# Editing a nanobody against excinuclease ABC subunit A

The target is bacterial excinuclease ABC subunit A, possibly a single domain of it: MIQSFKCKDTQALYEGSSPRRFKAFVAVAERKLAQLDAAQTLDFLKAPPGNRLEALKGDRKGQHSIRINDQWRICFAWSVVGPVDVEIVDYH

The starting binder is a nanobody, numbered sequentially rather than by an antibody scheme: QLQLVESGGGLVQAGGSMRLSCAASGTISDYAMGWHRQAPGKQRELVAKINSASTKYDDSVKGRFTISRDNTKNTVYLQMNSLKVEDTAVYYCAAIQVSPDFKRYWGQGTQVTVSS

Predicted structure:
Amino acid sequence: MIQSFKCKDTQALYEGSSPRRFKAFVAVAERKLAQLDAAQTLDFLKAPPGNRLEALKGDRKGQHSIRINDQWRICFAWSVVGPVDVEIVDYH
Amino acid sequence: QLQLVESGGGLVQAGGSMRLSCAASGTISDYAMGWHRQAPGKQRELVAKINSASTKYDDSVKGRFTISRDNTKNTVYLQMNSLKVEDTAVYYCAAIQVSPDFKRYWGQGTQVTVSS
Repeated sequence: MIQSFKCKDTQALYEGSSPRRFKAFVAVAERKLAQLDAAQTLDFLKAPPGNRLEALKGDRKGQHSIRINDQWRICFAWSVVGPVDVEIVDYH
Repeated sequence: QLQLVESGGGLVQAGGSMRLSCAASGTISDYAMGWHRQAPGKQRELVAKINSASTKYDDSVKGRFTISRDNTKNTVYLQMNSLKVEDTAVYYCAAIQVSPDFKRYWGQGTQVTVSS
């Protein structure tokens, strides 16, 4: 299960709200957050291939992302108890 | 279409106990189940959730509330002990399935009122 969020809007979306800046992709983001919450291993997130699971570099070294669309991703770190510091990030 | 119906809410004195039930219209074994609450003037917040492997609780209810499920009865429970006035809210049951298809369902809610 997701253990923590880095972003209050990401947490609000996870809890059933519809933050204004995420409104255009709320349904996809909810589905991806539910997949992340259900994941027992990092490899679980390799499917579907559209997730484009990536290990991040630079300032986000130690984090991973899954794709929402061409512009937005969900970033997180993987801990021994599950995903932490979950955040929807503008990657454009 | 999964329907969720909460029951067991009502008026209780502070320090008391109450058990909420969430009856599902179908099989819930593939669903992650949760309880949320919304107090007047506040956003809906997660109270507890349960999946096949684990449970998670909001810090404000740890040690006082217990989520459980009975897949044979398609029912989820929230046992609430040592109730506080701050626990007063509408309590909602939620069900989320991620495979084979994404599905999310909410109940209509049950009122819990804790009086001093």

Every structure and outcome here is a computed view of the interface, not something measured in a lab.

Round 1. Problem: What happens to binding in the R104I variant? Solution: It is predicted to go down. The edit replaces a long, positive side chain in the binder's CDR3 loop with a branched hydrocarbon. Neither version settles convincingly onto the target, so no contact explains the loss. The starting design remains the current lead.

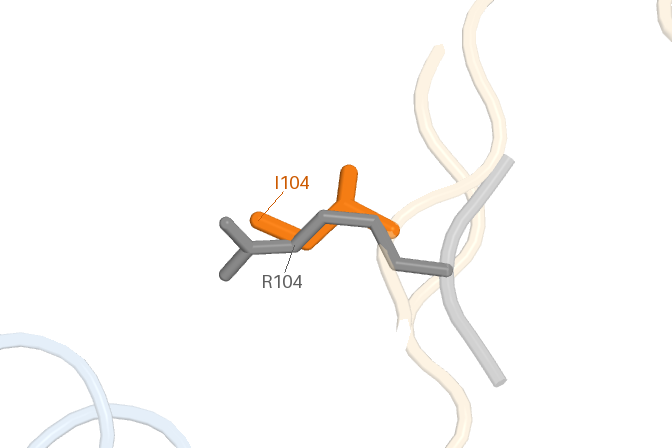
R104I, with the old binder laid onto the new pose, the old side chain gray and the new one orange; target residues, blue in other close-ups, are too distant to appear. These views use one predicted model apiece and draw its polar contacts as dashes; the text counts only contacts that most of the models share.

Round 2. Problem: Rank S54R against the current lead: which binds more strongly? Solution: The current lead is expected to. A small hydroxyl side chain in the binder's CDR2 loop becomes bulky and charged, but the binding geometry is uncertain both before and after. The edit is dropped.

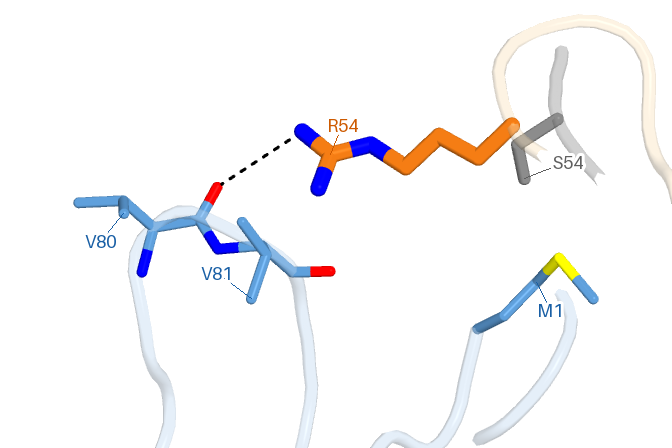
S54R, shown with target residues M1, V80 and V81.

Round 3. Problem: Is K49R+F102M affinity-enhancing, affinity-reducing or affinity-neutral? Solution: It is predicted to be affinity-reducing. Arginine keeps the positive charge in CDR2, while methionine replaces a CDR3 ring with a flexible chain. Neither design has a dependable placement, and the two effects cannot be separated. Both edits are discarded.

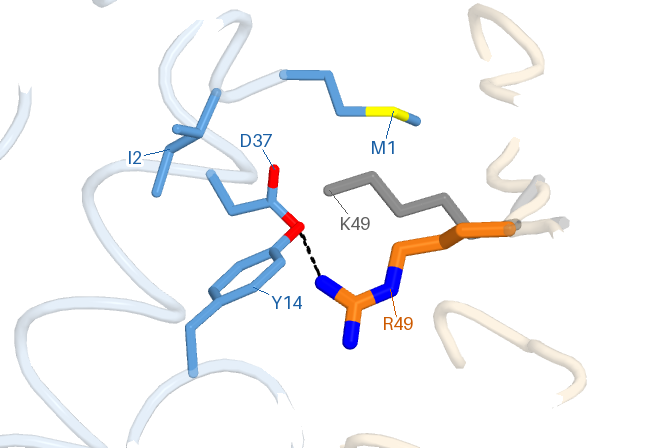
K49R, shown with target residues M1, I2, Y14 and D37.

Round 4. Problem: Does the nanobody bind better with K49V? Solution: No, predicted binding is worse. Valine shortens this CDR2 side chain and removes its charge. The result suggests that lysine offers something useful, although the modelled complexes are too uncertain to say what. The binder keeps K49.

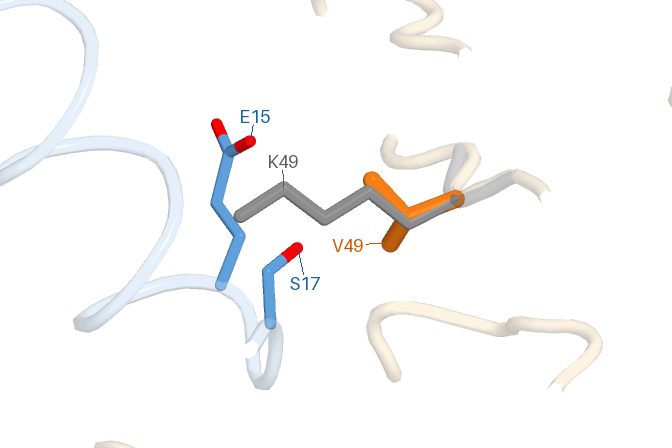
K49V, with the old binder laid onto the new pose and target residues E15 and S17 drawn.

Round 5. Problem: What happens to binding with V98W+P100S? Solution: The prediction is that it falls. CDR3 gains a large aromatic ring and loses a proline that restricts its backbone. With no reliable docking on either side of the change, the cause stays open, and neither edit is kept.

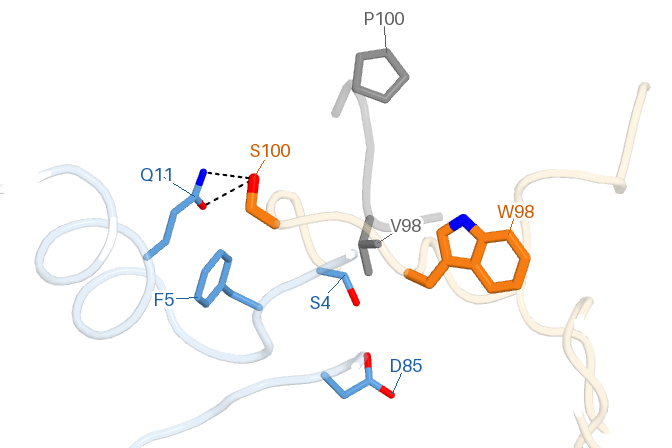
V98W+P100S, with the old binder laid onto the new pose, beside target residues S4, F5, Q11 and D85.

Round 6. Problem: Which binds more strongly, A53F+F102Y or the current lead? Solution: The variant is predicted to be stronger. The nanobody now takes up a well-defined position, with F53 in CDR2 resting against target Q40 and Y102 in CDR3 lying on the target's helical residues R31 and A34. Aromatic rings offer broad surfaces that suit both alanine and the hydrocarbon stems of polar side chains. Either edit or both could be responsible, and the pair becomes part of the current lead.

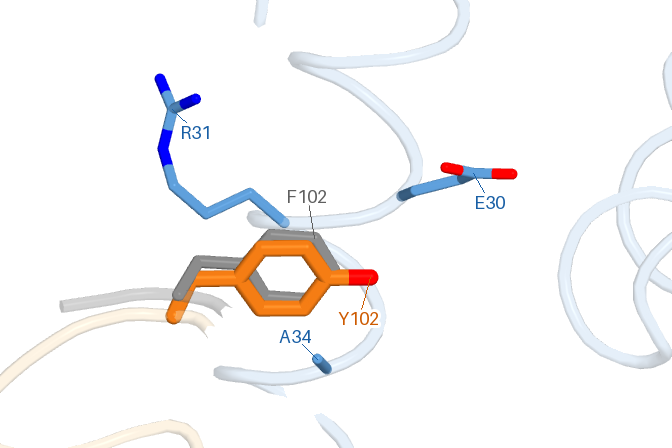
F102Y, shown with target residues E30, R31 and A34.

Round 7. Problem: Does R104K count as enhancing, reducing or neutral for affinity? Solution: Enhancing, by a large predicted margin. At binder position 104, arginine and lysine both form a salt bridge with target E30. The new contact is elsewhere: binder K56 gains a hydrogen bond to the backbone of target I2. Lysine's more compact charged tip may let the nanobody seat itself better while preserving the charge pair. R104K is carried forward.

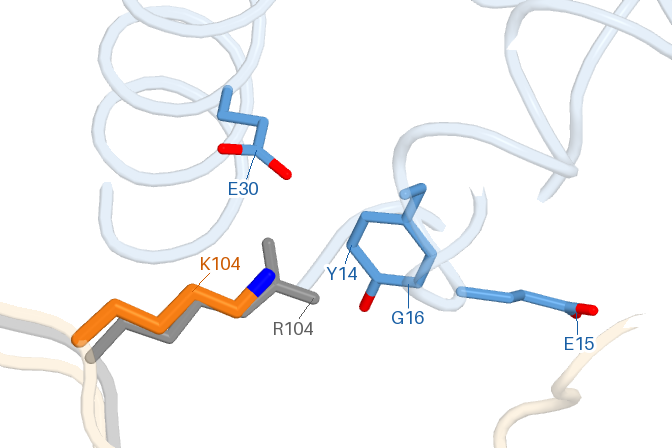
R104K, shown with target residues Y14, E15, G16 and E30.

Round 8. Problem: Is binding better with N51K? Solution: No, it is predicted to be far worse. N51 in CDR2 nestles against target M1, and with lysine there the nanobody no longer has a trustworthy placement. A longer, positive side chain may fit poorly in a spot already flanked in sequence by the binder's K49 and K56. N51 stays.

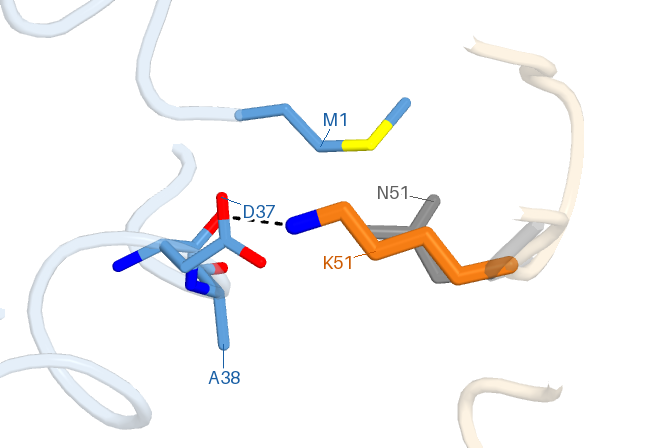
N51K, shown with target residues M1, D37 and A38.

Round 9. Problem: What does F53G do to binding? Solution: Predicted binding drops sharply. Glycine removes the ring that lies against target Q40 and makes no lasting contact of its own. Although binder K56 picks up packing with target M1, binder H36 loses its packing and backbone hydrogen bond with target E15, and the bridge from binder K104 to target E30 breaks. Such scattered losses suggest that the ring helps orient the whole nanobody, and the current lead retains it.

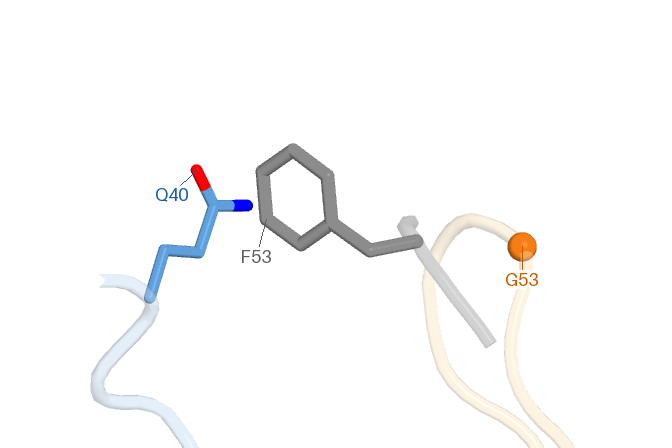
F53G, shown with target residue Q40.

Round 10. Problem: Rank T55V against the current lead: which is the stronger binder? Solution: Neither; they look equivalent in the prediction. Threonine and valine are similar in shape, and both only graze target M1 from this CDR2 position. Binder K56 adds packing against M1 without an evident benefit. The threonine hydroxyl seems to matter little, and the edit is not adopted.

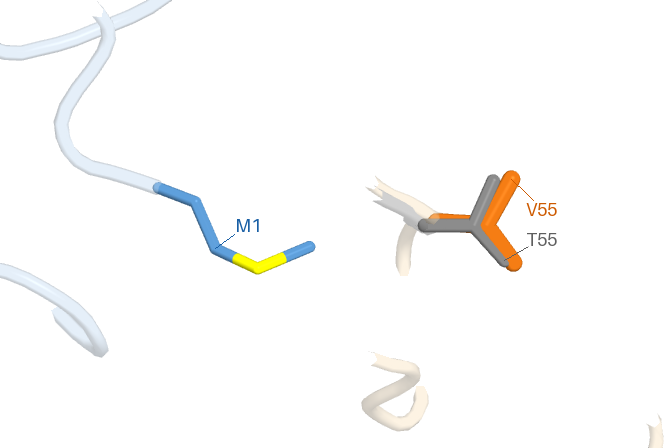
T55V, shown with target residue M1.

Round 11. Problem: Is S54A affinity-enhancing, affinity-reducing or affinity-neutral? Solution: It is computed to be affinity-enhancing. Serine at this CDR2 position hardly meets target M1, whereas alanine packs against it, and neighbouring binder F53 extends its contact to target A38. A small nonpolar side chain plausibly suits methionine better than a hydroxyl that prefers water or a hydrogen-bond partner. S54A joins the current lead.

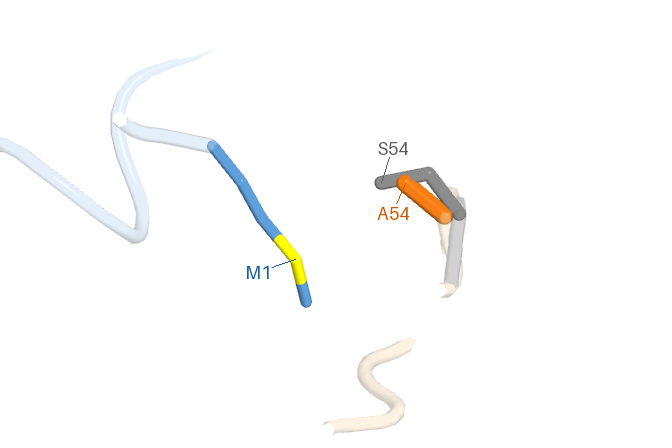
S54A, shown with target residue M1.

Round 12. Problem: Does the nanobody bind better with K56L? Solution: No, it is expected to bind worse. Leucine lies against target M1 but cannot make lysine's hydrogen bond to the target I2 backbone. In the binder's framework, H36 lets go of target E15 and L46 leaves target Y14. New hydrogen bonds from binder Q43 to target S17 and from binder K49 to target Y14 apparently fail to compensate, so K56 stays.

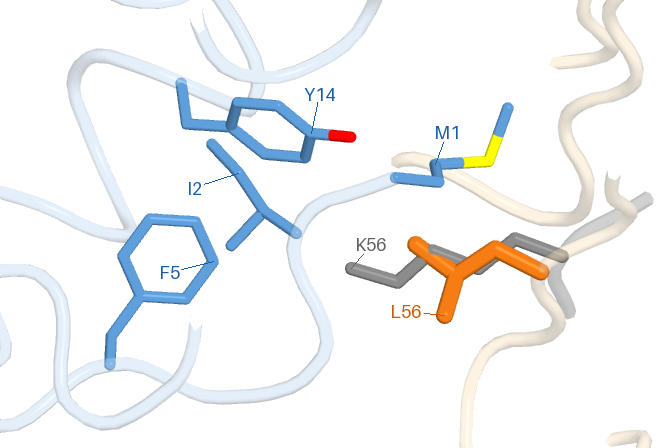
K56L, shown with target residues M1, I2, F5 and Y14.

Round 13. Problem: What happens to binding in the I50V+I96T variant? Solution: It is predicted to go up. Both edits shrink an isoleucine, and threonine also adds polarity. Before and after, position 50 in CDR2 only brushes target M1, and position 96 in CDR3 only brushes target A34. The contacts do not explain the gain, and neither edit can claim it alone. Both are carried forward.

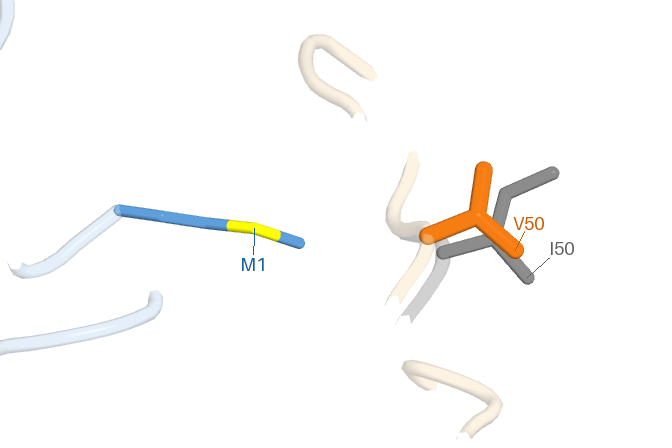
I50V, shown with target residue M1.

Round 14. Problem: Which binds more strongly, A54S+Y102F or the current lead? Solution: The current lead, by a wide predicted margin. Serine loosens the contact with target M1, while phenylalanine keeps target A34 but exchanges R31 for Q35 and F44. The framework contacts also shift: binder H36 and L46 lose packing on target E15 and Y14 respectively, and the hydrogen bonds to E15 rearrange. Round 11 suggests that serine bears part of the cost, but the tyrosine hydroxyl's share is unknown. Neither reversal is kept.

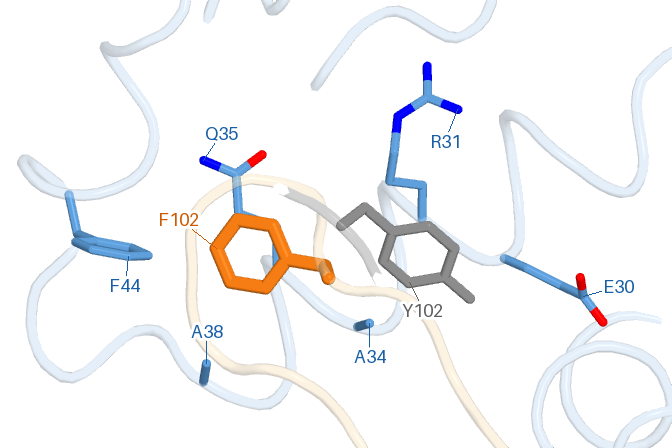
Y102F, shown with target residues including R31, A34, Q35 and F44.

Round 15. Problem: On a lead that now carries I50V+I96T, is K56L enhancing, reducing or neutral? Solution: It is predicted to be affinity-neutral. Leucine again trades the hydrogen bond to target I2 for packing on M1. Binder L46 loses its packing, but H36 now swaps its bond to the target E15 backbone for another with the same residue, and binder R44 bonds to that backbone. These replacements may explain why the edit costs less than in round 12. The current lead is unchanged.

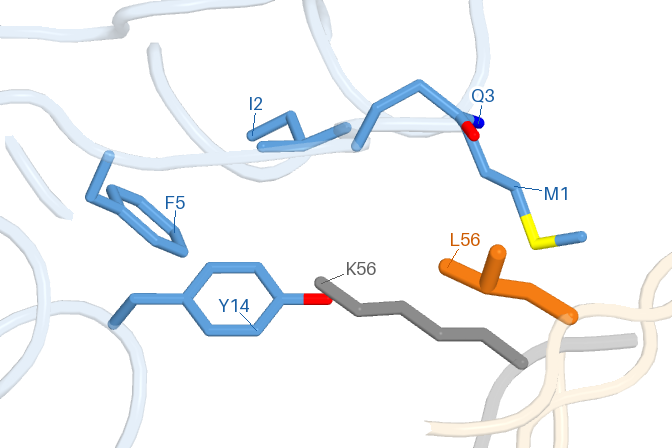
K56L, shown with target residues M1, I2, Q3, F5 and Y14.

Round 16. Problem: Is the target bound better with V50I+F53R? Solution: No, modelled binding is far worse. Binder position 50 still just skims target M1. Arginine at 53 preserves the contact with target Q40 but not A38, and binder K56 loses its hydrogen bond to target I2. A flexible, charged side chain is probably a poor substitute for a ring beside alanine, though V50I may contribute too. Both edits are set aside.

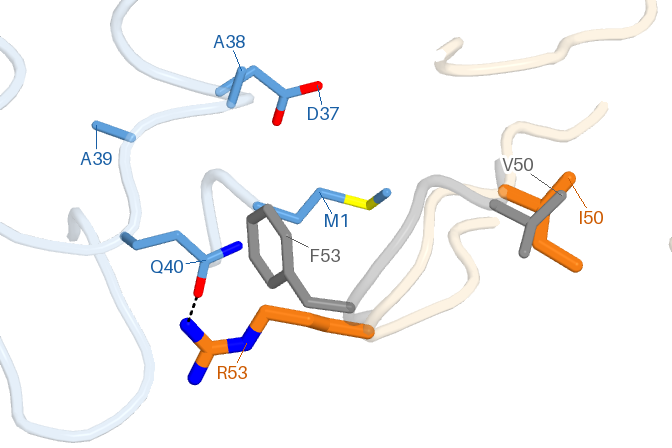
V50I+F53R, shown with target residues M1, D37, A38, A39 and Q40.

Round 17. Problem: What happens to binding with F53R+K56F? Solution: It is predicted to fall steeply. Binder R53 again reaches target Q40 without A38, and F56 replaces the hydrogen bond to the target backbone with glancing contacts to M1, I2 and Q3. Binder K49 gains a hydrogen bond to target Y14, but binder H36 loses its bond to the target E15 backbone and binder W106 leaves target G16. R53 is common to this loss and the last, yet is never tested alone. The current lead stands.

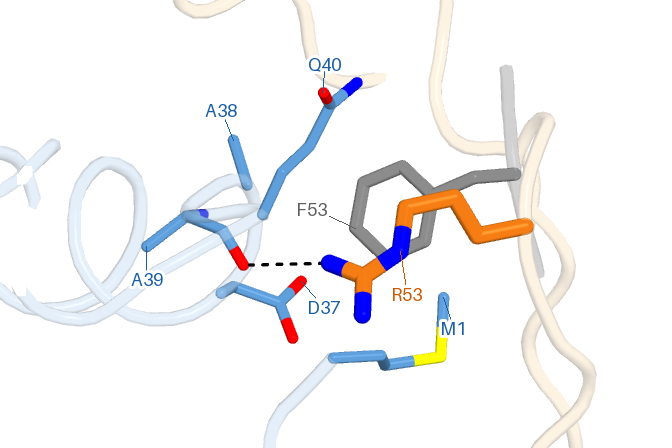
F53R, shown with target residues M1, D37, A38, A39 and Q40.

Round 18. Problem: Rank S52G+F53Y against the current lead: which binds more tightly? Solution: The current lead is predicted to be far stronger. Binder position 52 loses its faint contact with target Q40. Y53 stays against Q40 and hydrogen bonds to the backbones of target M1, D37 and A39, but gives up the packing on A38. Extra hydrogen bonds need not repay the cost of taking a hydroxyl out of water, and glycine may also loosen CDR2. Either could explain the result, and both edits are dropped.

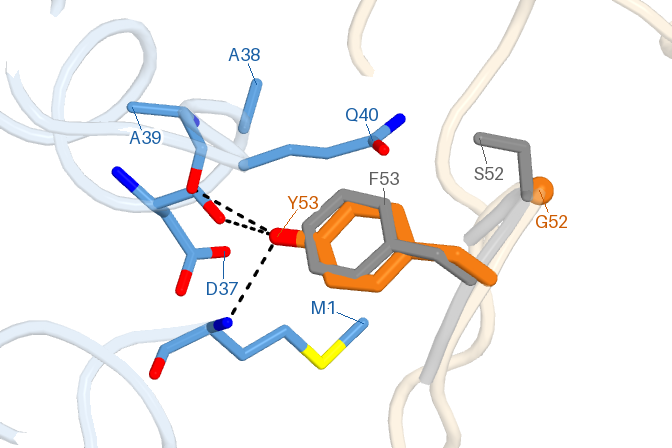
S52G+F53Y, shown with target residues M1, D37, A38, A39 and Q40.

Round 19. Problem: Is N51W+K56V affinity-enhancing, affinity-reducing or affinity-neutral? Solution: It is predicted to be strongly affinity-reducing. In the current lead, N51 sits against target M1 and K56 bonds to the target I2 backbone; the variant cannot be placed with any certainty. Tryptophan may crowd position 51, as lysine perhaps does in round 8, and valine has no side-chain donor to replace that of K56. Their shares are unresolved, and neither edit is adopted.

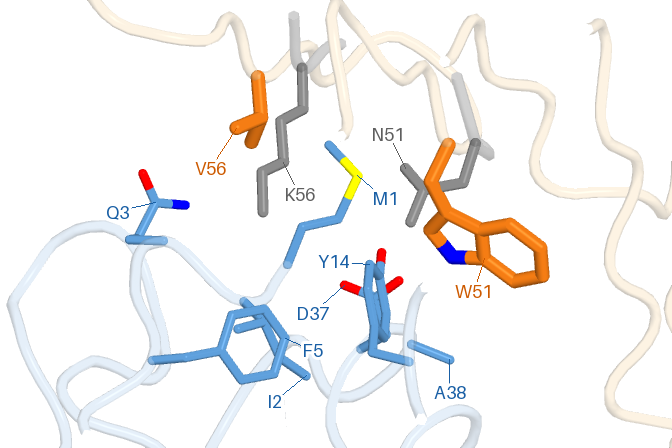
N51W+K56V, shown with target residues including M1, I2, Y14, D37 and A38.

The best design overall comes from round 13. It carries I50V+A53F+S54A+I96T+F102Y+R104K, has a well-defined modelled interface and is predicted to bind far better than the start.

Its sequence is: QLQLVESGGGLVQAGGSMRLSCAASGTISDYAMGWHRQAPGKQRELVAKVNSFATKYDDSVKGRFTISRDNTKNTVYLQMNSLKVEDTAVYYCAATQVSPDYKKYWGQGTQVTVSS

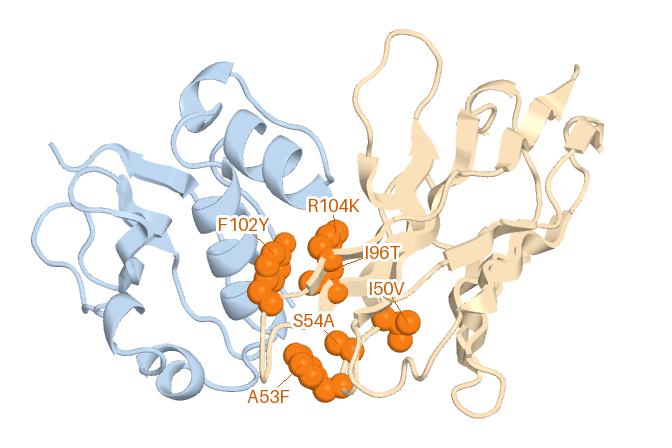
The whole final complex, with the target pale blue, the binder pale orange and the side chains that differ from the start as orange spheres.

What does this target want from a binder? The predictions favor a CDR2 that fits closely around the target's M1 and its stretch from D37 to Q40. That means phenylalanine at binder position 53 to cover target A38 and Q40, with a compact asparagine at 51 and a small, nonpolar alanine at 54 against target M1. Lysine at 49 both packs against M1 and forms a salt bridge with target D37. Lysine at 56 bonds to the target I2 backbone, although leucine is tolerated there in one background.

In CDR3, the favored design lays V98 on target A34 and A38, and Y102 on target R31 and A34. Lysine is much preferred to arginine at 104, even though its bridge to target E30 is not among the final design's main contacts. The binder's V50 and T96 are favored as a pair despite little contact. The framework takes part too, with H36, L46 and W106 covering the target's Y14 to G16. Binder D58 sits near the like-charged target E15, a possible weakness that no round tests.

The predictions argue against long or bulky side chains at binder position 51, serine at 54 and loss of the ring at 53. Arginine and tyrosine at 53 also fare badly, though only ever alongside a second edit. Overall, they favor snug packing in CDR2 with the framework still seated on the target, and extra hydrogen bonds do not reliably make up for losing that fit.